# Side-chain changes in a minibinder for a phage transcriptional regulator

The target was a phage transcriptional regulator from Alteromonadales, possibly a single domain of it.

Target sequence: MSATNSIVNYEKGAMKIIRNKQTYSARLLKLEEVLNLLSISKAYHFALLNEESKSFDPAYPKQISIGIRAVRYSEKELLEWIEIKKSGGRA

Starting minibinder: SKSLSKKEQAIIAKELAYMHKLYKEQEDNGFDREIYNRAYKIFKKAIPNGSEAEYFEFIDKMFEVFKKNPKESSEKAAQMALKVLVDIKANQ

Predicted complex (target, then binder):
Amino acid sequence: MSATNSIVNYEKGAMKIIRNKQTYSARLLKLEEVLNLLSISKAYHFALLNEESKSFDPAYPKQISIGIRAVRYSEKELLEWIEIKKSGGRA
Amino acid sequence: SKSLSKKEQAIIAKELAYMHKLYKEQEDNGFDREIYNRAYKIFKKAIPNGSEAEYFEFIDKMFEVFKKNPKESSEKAAQMALKVLVDIKANQ
């Protein structure tokens, strides 16, 4: 009734250390950060997300709900979308 | 030359009033997507051949109405925003 408890505590501590190292590709951005990153207006951002809009882009990242009224956007997905636009091709 | 009917204006005004309520109740842009999608539908219905520039003019002026009238009833704010839309359509 002894060594087993020590092992569990060690594994829990090791898991915490691993989780502290986040890359920039894992970041979640606020709306203002998205607009600044892409240099677009808020109205255009929502036009890209609106299936009924002439500007609709199915490859544009969808918002992520992280609470009742809080939305975020994946930086990784935004960077991937930028790469699609840089290629000049239609994905 | 073609104006919105009285019935069409009444329907649009109710939608604008609802959007004004969402605008006032939101925190941290939580209802912005819904407000923008509803505004697009209203614009497309009222001005089917409207340009993207005219749509952005409507959006900008509608939000100016909402921002400047925080104490107004949503019904009155909606009438102010409806006038923006009617004026844009009349300019065609």

Every structure and effect on binding described here was a model's estimate, and none was measured.

## 1. Glu52 to Arg

The first mutant changed Glu52 to Arg in the binder's third helix, and computed binding fell steeply. The glutamate had hydrogen-bonded to target Ser55, whereas the mutant could not be placed reliably on the target. A long, positive side chain may have been unwelcome near target Lys54. The starting design remained the baseline.

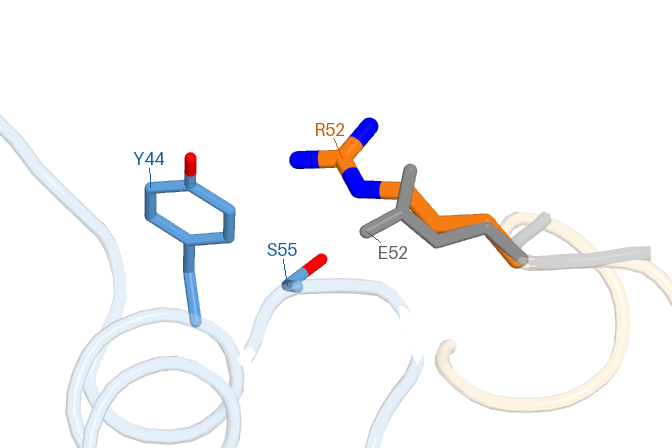
Binder Glu52 to Arg, overlaid on the earlier pose near target Tyr44 and Ser55, with the old side chain gray, the new one orange and target residues blue. In every panel, a dashed line is a polar contact in that particular model; the text goes by what most predictions agree on, which may be fewer bonds.

## 2. Glu27 to Gln and Arg33 to Phe

With Glu27 to Gln and Arg33 to Phe, computed binding held steady. Loop residue 27, which had only grazed target Arg69, now packed against it and formed a backbone-to-backbone hydrogen bond. In the second helix, Phe33 kept the arginine's contacts with target Phe46 and Gln63 and added Leu49. That largely nonpolar patch seemed to accept a ring, but the added contacts brought no net gain, and neither mutation was kept.

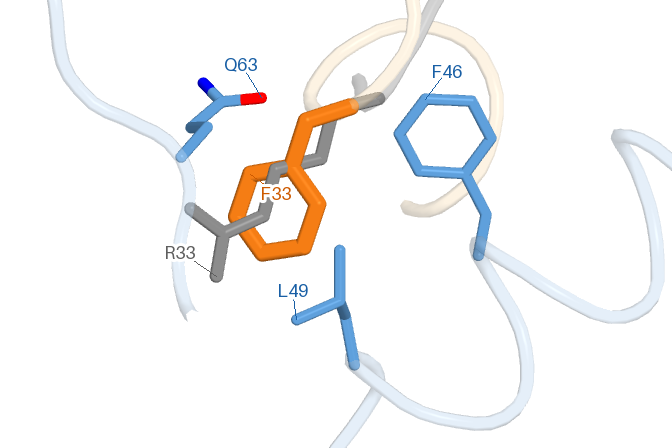
Binder Arg33 to Phe beside target Phe46, Leu49 and Gln63.

## 3. Gly30 to Lys and Tyr40 to Phe

Combining Gly30 to Lys with Tyr40 to Phe left computed binding about where it was. In the loop, Lys30 lay against target Ile68 and Arg69 and hydrogen-bonded to the Ile68 backbone, where glycine had only brushed Arg69. In the second helix, Phe40 still rested on target Glu52 and Ser53, but lacked the hydroxyl that had bonded to the Glu52 backbone. Binder Asn37 also left target Asn50, and binder Lys41 lost its salt bridge to target Glu52. Gains and losses may have cancelled, and the baseline stood.

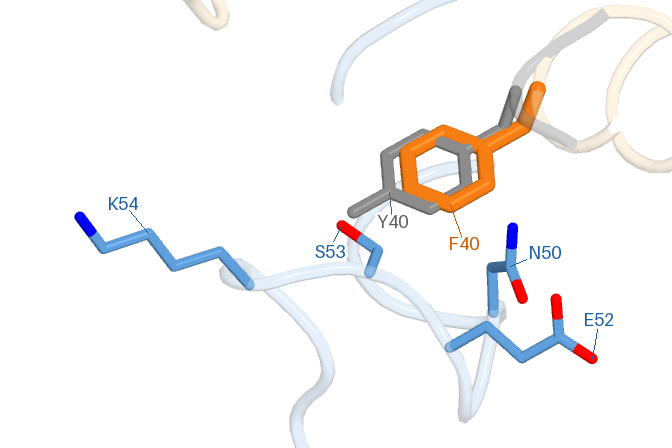
Binder Tyr40 to Phe near target Asn50, Glu52 and Ser53.

## 4. Asn29 to Phe and Tyr36 to Gln

Computed binding dropped sharply for Asn29 to Phe together with Tyr36 to Gln. Asn29 had leaned on target Leu31 from the loop, and Tyr36, in the second helix, had covered target Lys42, Ala43 and Phe46. No dependable complex emerged, and the pair was discarded. Glutamine may have been a poor substitute for a broad ring, though crowding by Phe29 was also possible.

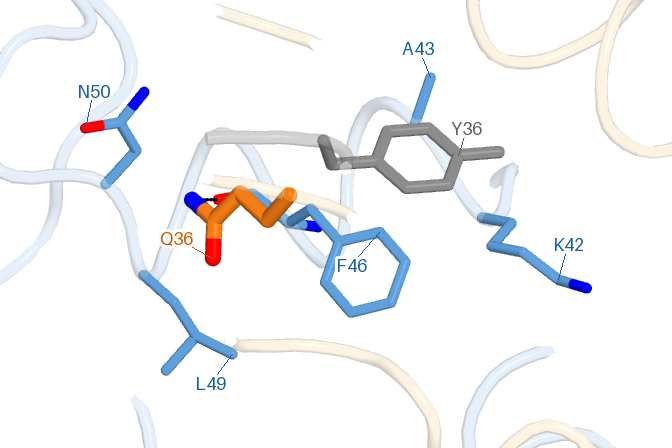
Binder Tyr36 to Gln near target Lys42, Ala43 and Phe46.

## 5. Glu25 to Val and Tyr40 to Arg

The mutant carrying Glu25 to Val and Tyr40 to Arg was rejected after a large fall in computed binding. Glu25, in the first helix, had been in marginal contact with target Arg69, while Tyr40 had packed on target Glu52 and Ser53. Arginine might have complemented that glutamate, but valine removed a negative charge near Arg69 and is poorly suited to helices. With the pose uncertain, the cause could not be assigned.

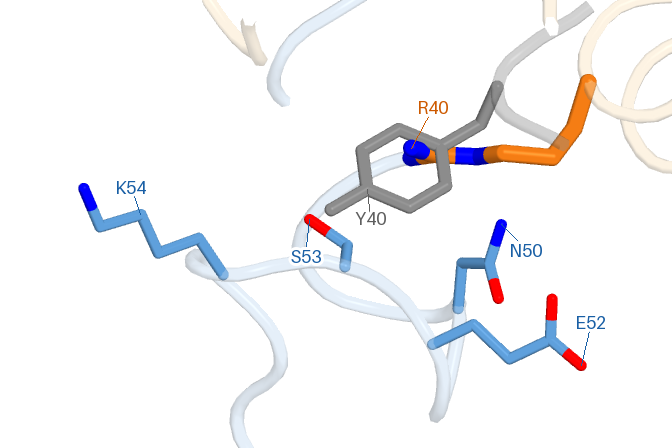
Binder Tyr40 to Arg near target Glu52, Ser53 and Lys54.

## 6. Glu25 to Leu and Phe56 to Leu

Glu25 to Leu, paired with Phe56 to Leu, sent computed binding far down. Position 25 again lost its charge near target Arg69, and the third helix lost a ring that had rested on target Ala43. Leucine is nonpolar too, but may have been too small to cover that surface. The model found no convincing arrangement that might separate these effects, and both mutations were dropped.

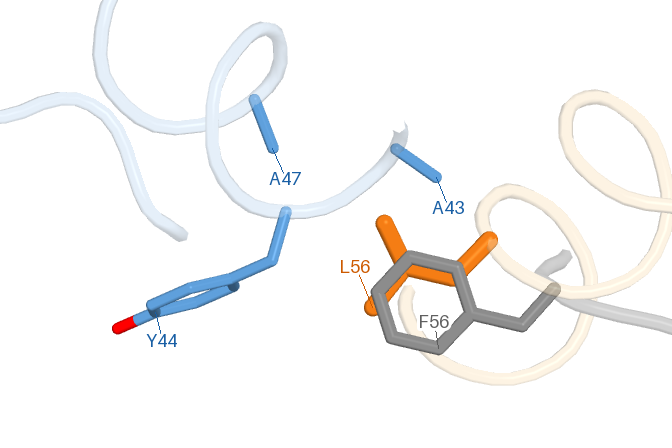
Binder Phe56 to Leu facing target Ala43, Tyr44 and Ala47.

## 7. Gly30 to Ala and Tyr36 to Phe

Gly30 to Ala plus Tyr36 to Phe made no appreciable difference to computed binding. Alanine made fuller contact with target Arg69 than glycine had, and Phe36 preserved the packing on target Lys42, Ala43 and Phe46, suggesting that the ring mattered more than its hydroxyl. Elsewhere, binder Asn37 and Lys41 lost their respective contacts with target Asn50 and Glu52. The baseline did not change.

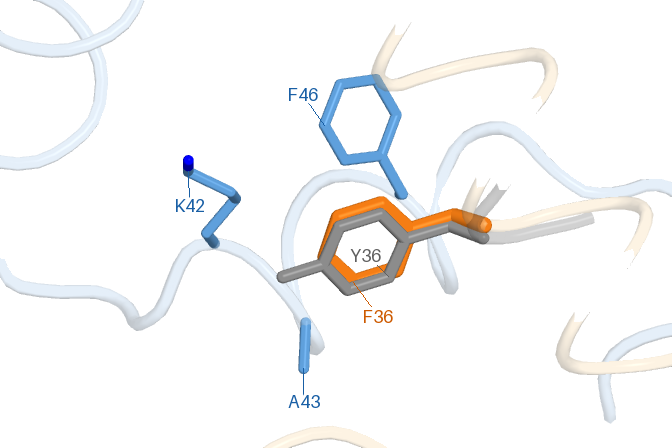
Binder Tyr36 to Phe against target Lys42, Ala43 and Phe46.

## 8. Asp28 to Gln and Arg33 to Trp

A steep loss of computed binding followed Asp28 to Gln and Arg33 to Trp. Asp28, in the loop, had formed a salt bridge with target Arg72, which neutral glutamine could not reproduce. Tryptophan brought a rigid double ring to the spot where arginine had lain on target Phe46 and Gln63. Either could have explained the lack of a credible pose, and neither was kept.

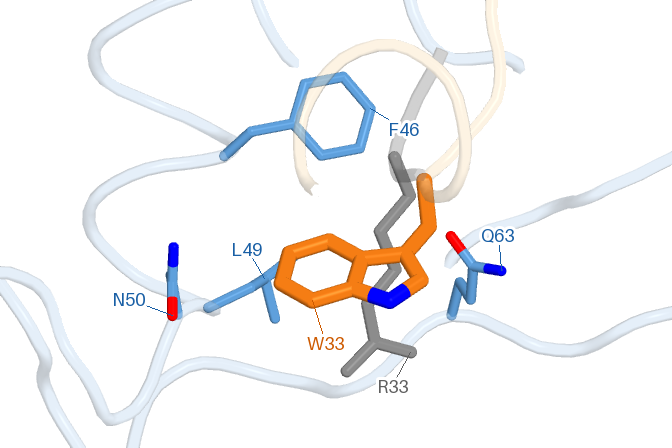
Binder Arg33 to Trp near target Phe46, Leu49 and Gln63.

## 9. Asp28 to Asn and Glu52 to Phe

Computed binding went down with Asp28 to Asn and Glu52 to Phe. Asn28 gave up the salt bridge to target Arg72 and only skimmed Arg69. Phe52 traded the hydrogen bond to target Ser55 for packing on Ser55 and Ala47, while binder Tyr40 lost both its hydrogen bond and its packing with target Glu52. The new nonpolar contact apparently did not repay these losses, so the mutant was set aside.

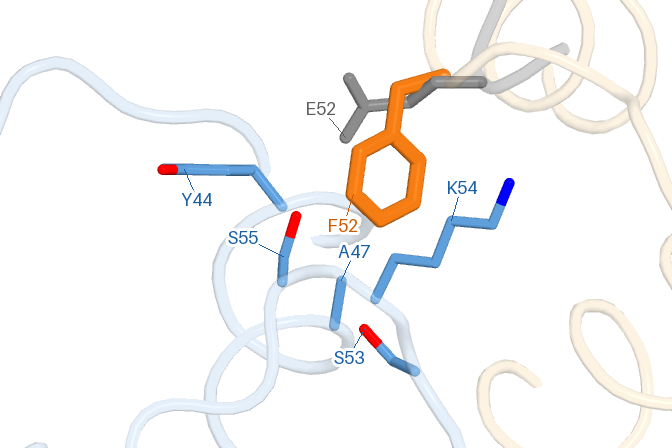
Binder Glu52 to Phe near target Tyr44, Ala47 and Ser55.

## 10. Glu27 to Ile

On its own, Glu27 to Ile left computed binding essentially unchanged. The faint contact with target Arg69 disappeared, binder Asp28 lost its salt bridge to target Arg72, and binder Lys44 came close to the like-charged target Lys54. These changes looked unfavorable and did not explain the neutral result. The mutation was not adopted.

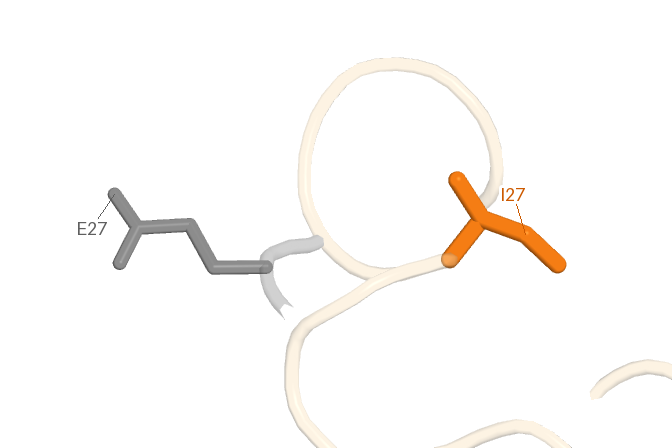
Binder Glu27 to Ile, with the old binder overlaid on the new pose and no target residue near enough to draw.

## 11. Glu27 to Gln and Asn37 to Asp

Neither a gain nor a loss in computed binding came from Glu27 to Gln with Asn37 to Asp. This time Gln27 only grazed target Arg69, as glutamate had. In the second helix, Asp37 loosened the asparagine's packing on target Asn50 to a light touch on Asn50 and Phe46. Both side chains seemed peripheral in this pose, and the baseline was retained.

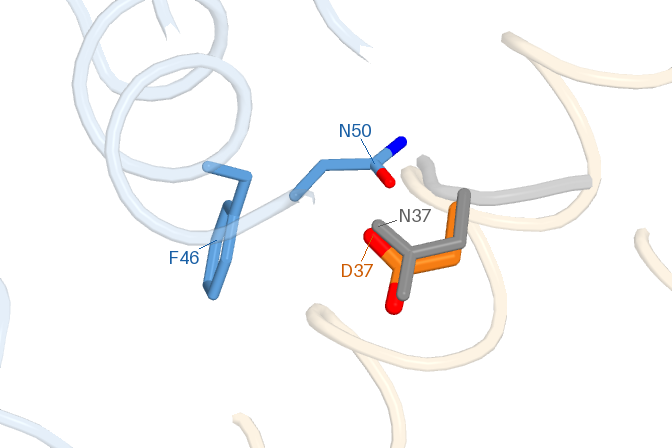
Binder Asn37 to Asp near target Phe46 and Asn50.

## 12. Tyr36 to Trp

The single mutation Tyr36 to Trp cut computed binding drastically and was rejected. Tyrosine had fitted against target Lys42, Ala43 and Phe46, but tryptophan yielded no trustworthy complex. Since phenylalanine had been tolerated, the likely problem was the size and shape of the double ring.

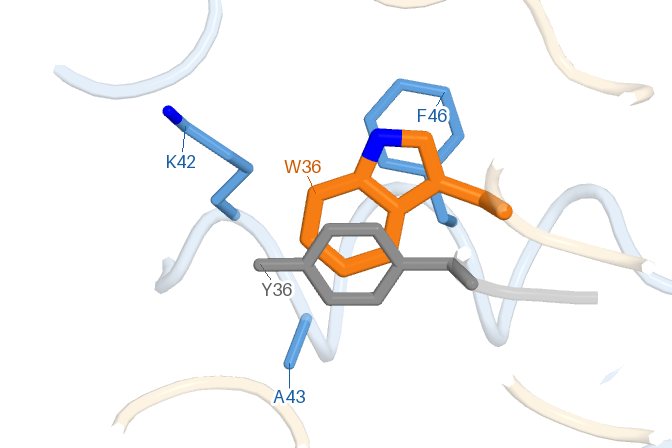
Binder Tyr36 to Trp near target Lys42, Ala43 and Phe46.

## 13. Glu25 to Asp and Tyr36 to Phe

Computed binding went up when Glu25 to Asp accompanied Tyr36 to Phe. Residue 25, formerly at the edge of target Arg69, now hydrogen-bonded to it through the binder's backbone, while Phe36 packed on target Lys42, Ala43 and Phe46 as tyrosine had. The shorter acid may have let the first helix settle closer to Arg69. Phe36 had been neutral alongside Ala30, which hinted at Asp25 as the cause without isolating it. This mutant became the baseline.

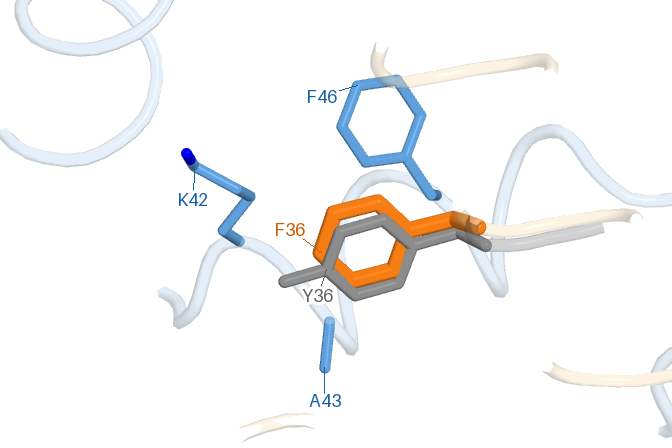
Binder Tyr36 to Phe, made together with Glu25 to Asp, against target Lys42, Ala43 and Phe46.

## 14. Asp25 to Glu and Asn37 to Tyr

Reverting Asp25 to Glu while changing Asn37 to Tyr lowered computed binding greatly. The reversion altered the residue newly bonded to target Arg69, and tyrosine put a large ring where asparagine had met target Asn50. Glu25 had been compatible with docking in the starting design, so the unresolved pose may have reflected the combination. Neither mutation was carried forward.

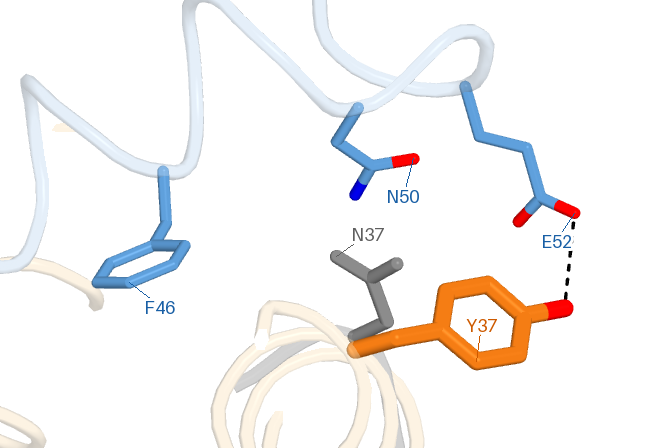
Binder Asn37 to Tyr near target Phe46, Asn50 and Glu52.

## 15. Tyr40 to Lys

Tyr40 to Lys raised computed binding and gave the next baseline. Where tyrosine had simply packed on target Glu52, lysine formed a salt bridge, and binder Lys41 lost its own bridge to that residue. Binder Phe36 moved off target Lys42, while Asp28 gained packing on target Lys30 and Ala70 and a backbone-to-backbone hydrogen bond with Arg69. The benefit may have come from both the charge pair and the reseated loop. Given the failed mutant containing Arg40, positive charge alone was no guarantee.

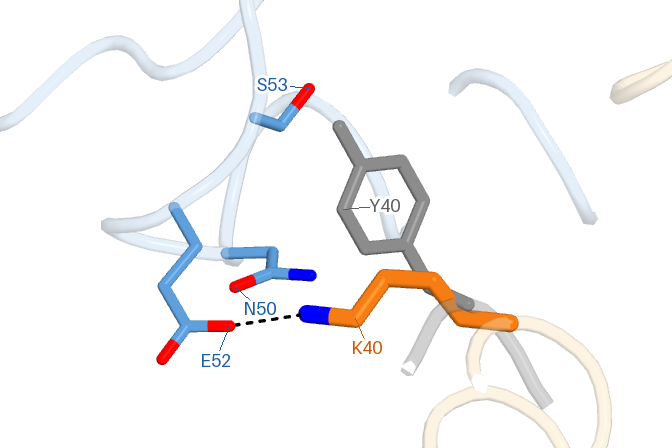
Binder Tyr40 to Lys beside target Asn50, Glu52 and Ser53.

## 16. Asp28 to Gln

Made alone, Asp28 to Gln caused computed binding to plunge. In this baseline the aspartate formed salt bridges with target Lys30 and Arg72, packed on both and on Ala70, and shared backbone hydrogen bonds with Arg69 and Val71. The mutant had no well-defined docking position. A short acid appeared to suit this basic site, consistent with the decline of the Asn28 mutant, and Asp28 stayed.

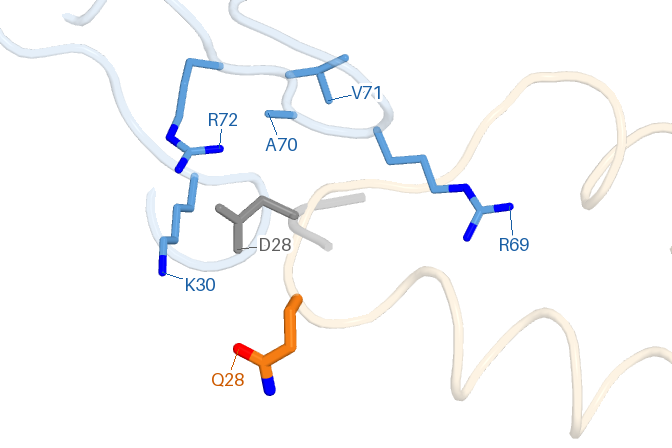
Binder Asp28 to Gln among target Lys30, Arg69, Ala70, Val71 and Arg72.

## 17. Phe36 to Ser and Asp60 to Ala

Together, Phe36 to Ser and Asp60 to Ala pushed computed binding far below the baseline. Phe36 had covered target Ala43, Phe46 and Asn50. Asp60, in the third helix, had packed on Ala43 and hydrogen-bonded to target Ser41 and the backbone of Lys42 and Ala43. Such exposed backbone groups at the start of a helix commonly welcome a carboxylate. Either truncation could have left the pose in doubt, and both were discarded.

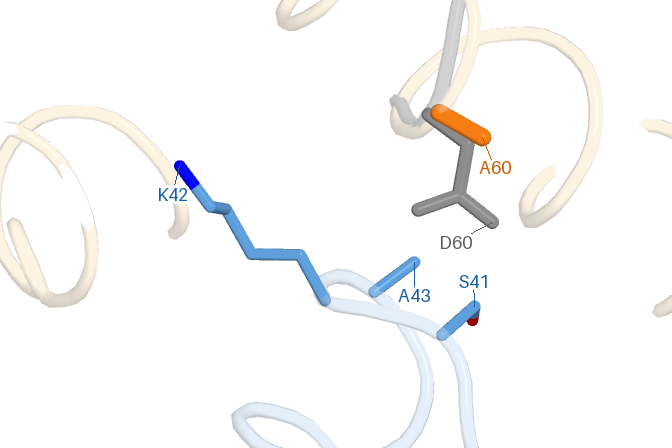
Binder Asp60 to Ala, overlaid on the earlier pose beside target Ser41, Lys42 and Ala43.

## 18. Phe63 to Gln

Computed binding fell heavily with Phe63 to Gln, and the baseline was kept. The ring, in the third helix, had packed on target Lys42, presumably along its nonpolar stem. With glutamine the binder could not be positioned with any certainty. The lost contact seemed modest for so large an effect, so the ring may also have supported the binder's own fold.

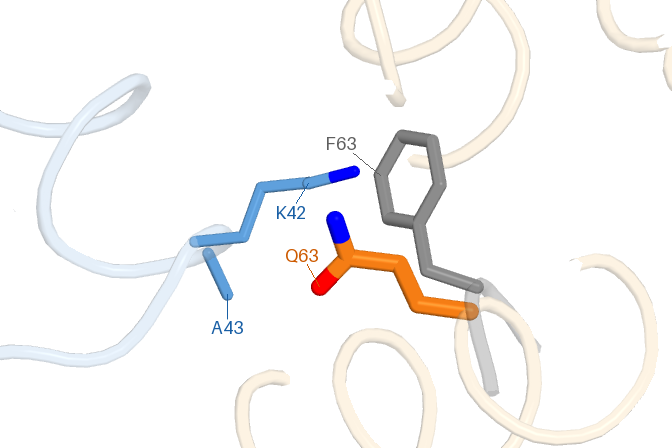
Binder Phe63 to Gln, overlaid on the earlier pose near target Lys42 and Ala43.

## 19. Phe36 to Tyr and Asn37 to Tyr

Phe36 to Tyr combined with Asn37 to Tyr increased computed binding, and both were kept. Tyr36 left target Ala43 but still packed on Phe46 and Asn50, and added a hydrogen bond to Asn50. Tyr37 lay against Asn50, which asparagine had scarcely reached in this baseline. Binder Arg33 lost a hydrogen bond to the backbone of target Leu49, and binder Glu52 lost its bond to target Ser55. Closer engagement of Asn50 plausibly outweighed these losses, though neither tyrosine could be credited alone. Tyr37's presence in a failed mutant earlier suggested that its surroundings mattered.

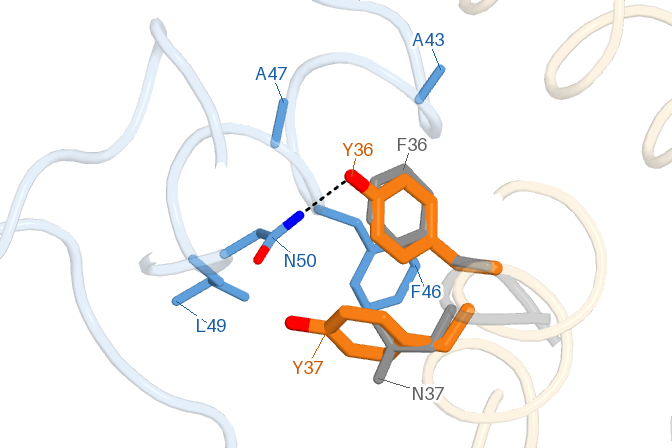
Binder Phe36 to Tyr and Asn37 to Tyr near target Ala43, Phe46 and Asn50.

## The resulting design

Mutant 19 was the best overall, with a confidently modelled interface and computed binding far above the start. Its net mutations were Glu25 to Asp, Asn37 to Tyr and Tyr40 to Lys.

Final minibinder: SKSLSKKEQAIIAKELAYMHKLYKDQEDNGFDREIYYRAKKIFKKAIPNGSEAEYFEFIDKMFEVFKKNPKESSEKAAQMALKVLVDIKANQ

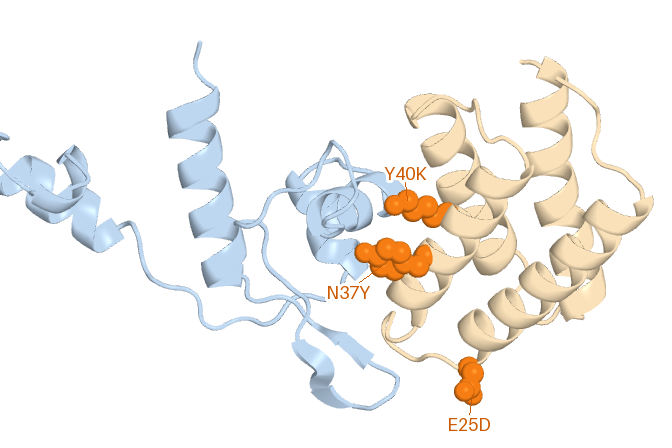
The final complex, with the target pale blue, the binder pale orange and the side chains that differ from the start as orange spheres.

## What the predictions favored

At the target's basic patch, the predictions favored short acids. Binder Asp28 paired with target Lys30 and Arg72, and Asp25 with Arg69, while the backbone of binder residues 27, 28 and 30 bonded to target Arg69 and Val71. The side chains at 27 and 30 appeared more forgiving.

Along the second helix, they favored a single aromatic ring at 36 against target Phe46, tyrosines at 36 and 37 together around target Asn50, and lysine at 40 opposite target Glu52. Binder Asp32 bridged to target Lys42, and position 33 accepted arginine or phenylalanine against Phe46.

In the third helix, the favored design kept nonpolar Phe56, Ile59 and Phe63 over the target's Lys42 to Ala47 stretch, with Asp60 hydrogen-bonded at its start. Of these, only Phe63 was tested alone.

The clearest things to avoid were glutamine at binder position 28 or 63, tryptophan at 36 and arginine at 52, each of which sharply lowered computed binding by itself. Nonpolar residues at 25, small or flexible polar residues at 36, and smaller side chains at 56 or 60 were also suspect, though they were seen only in pairs of mutations.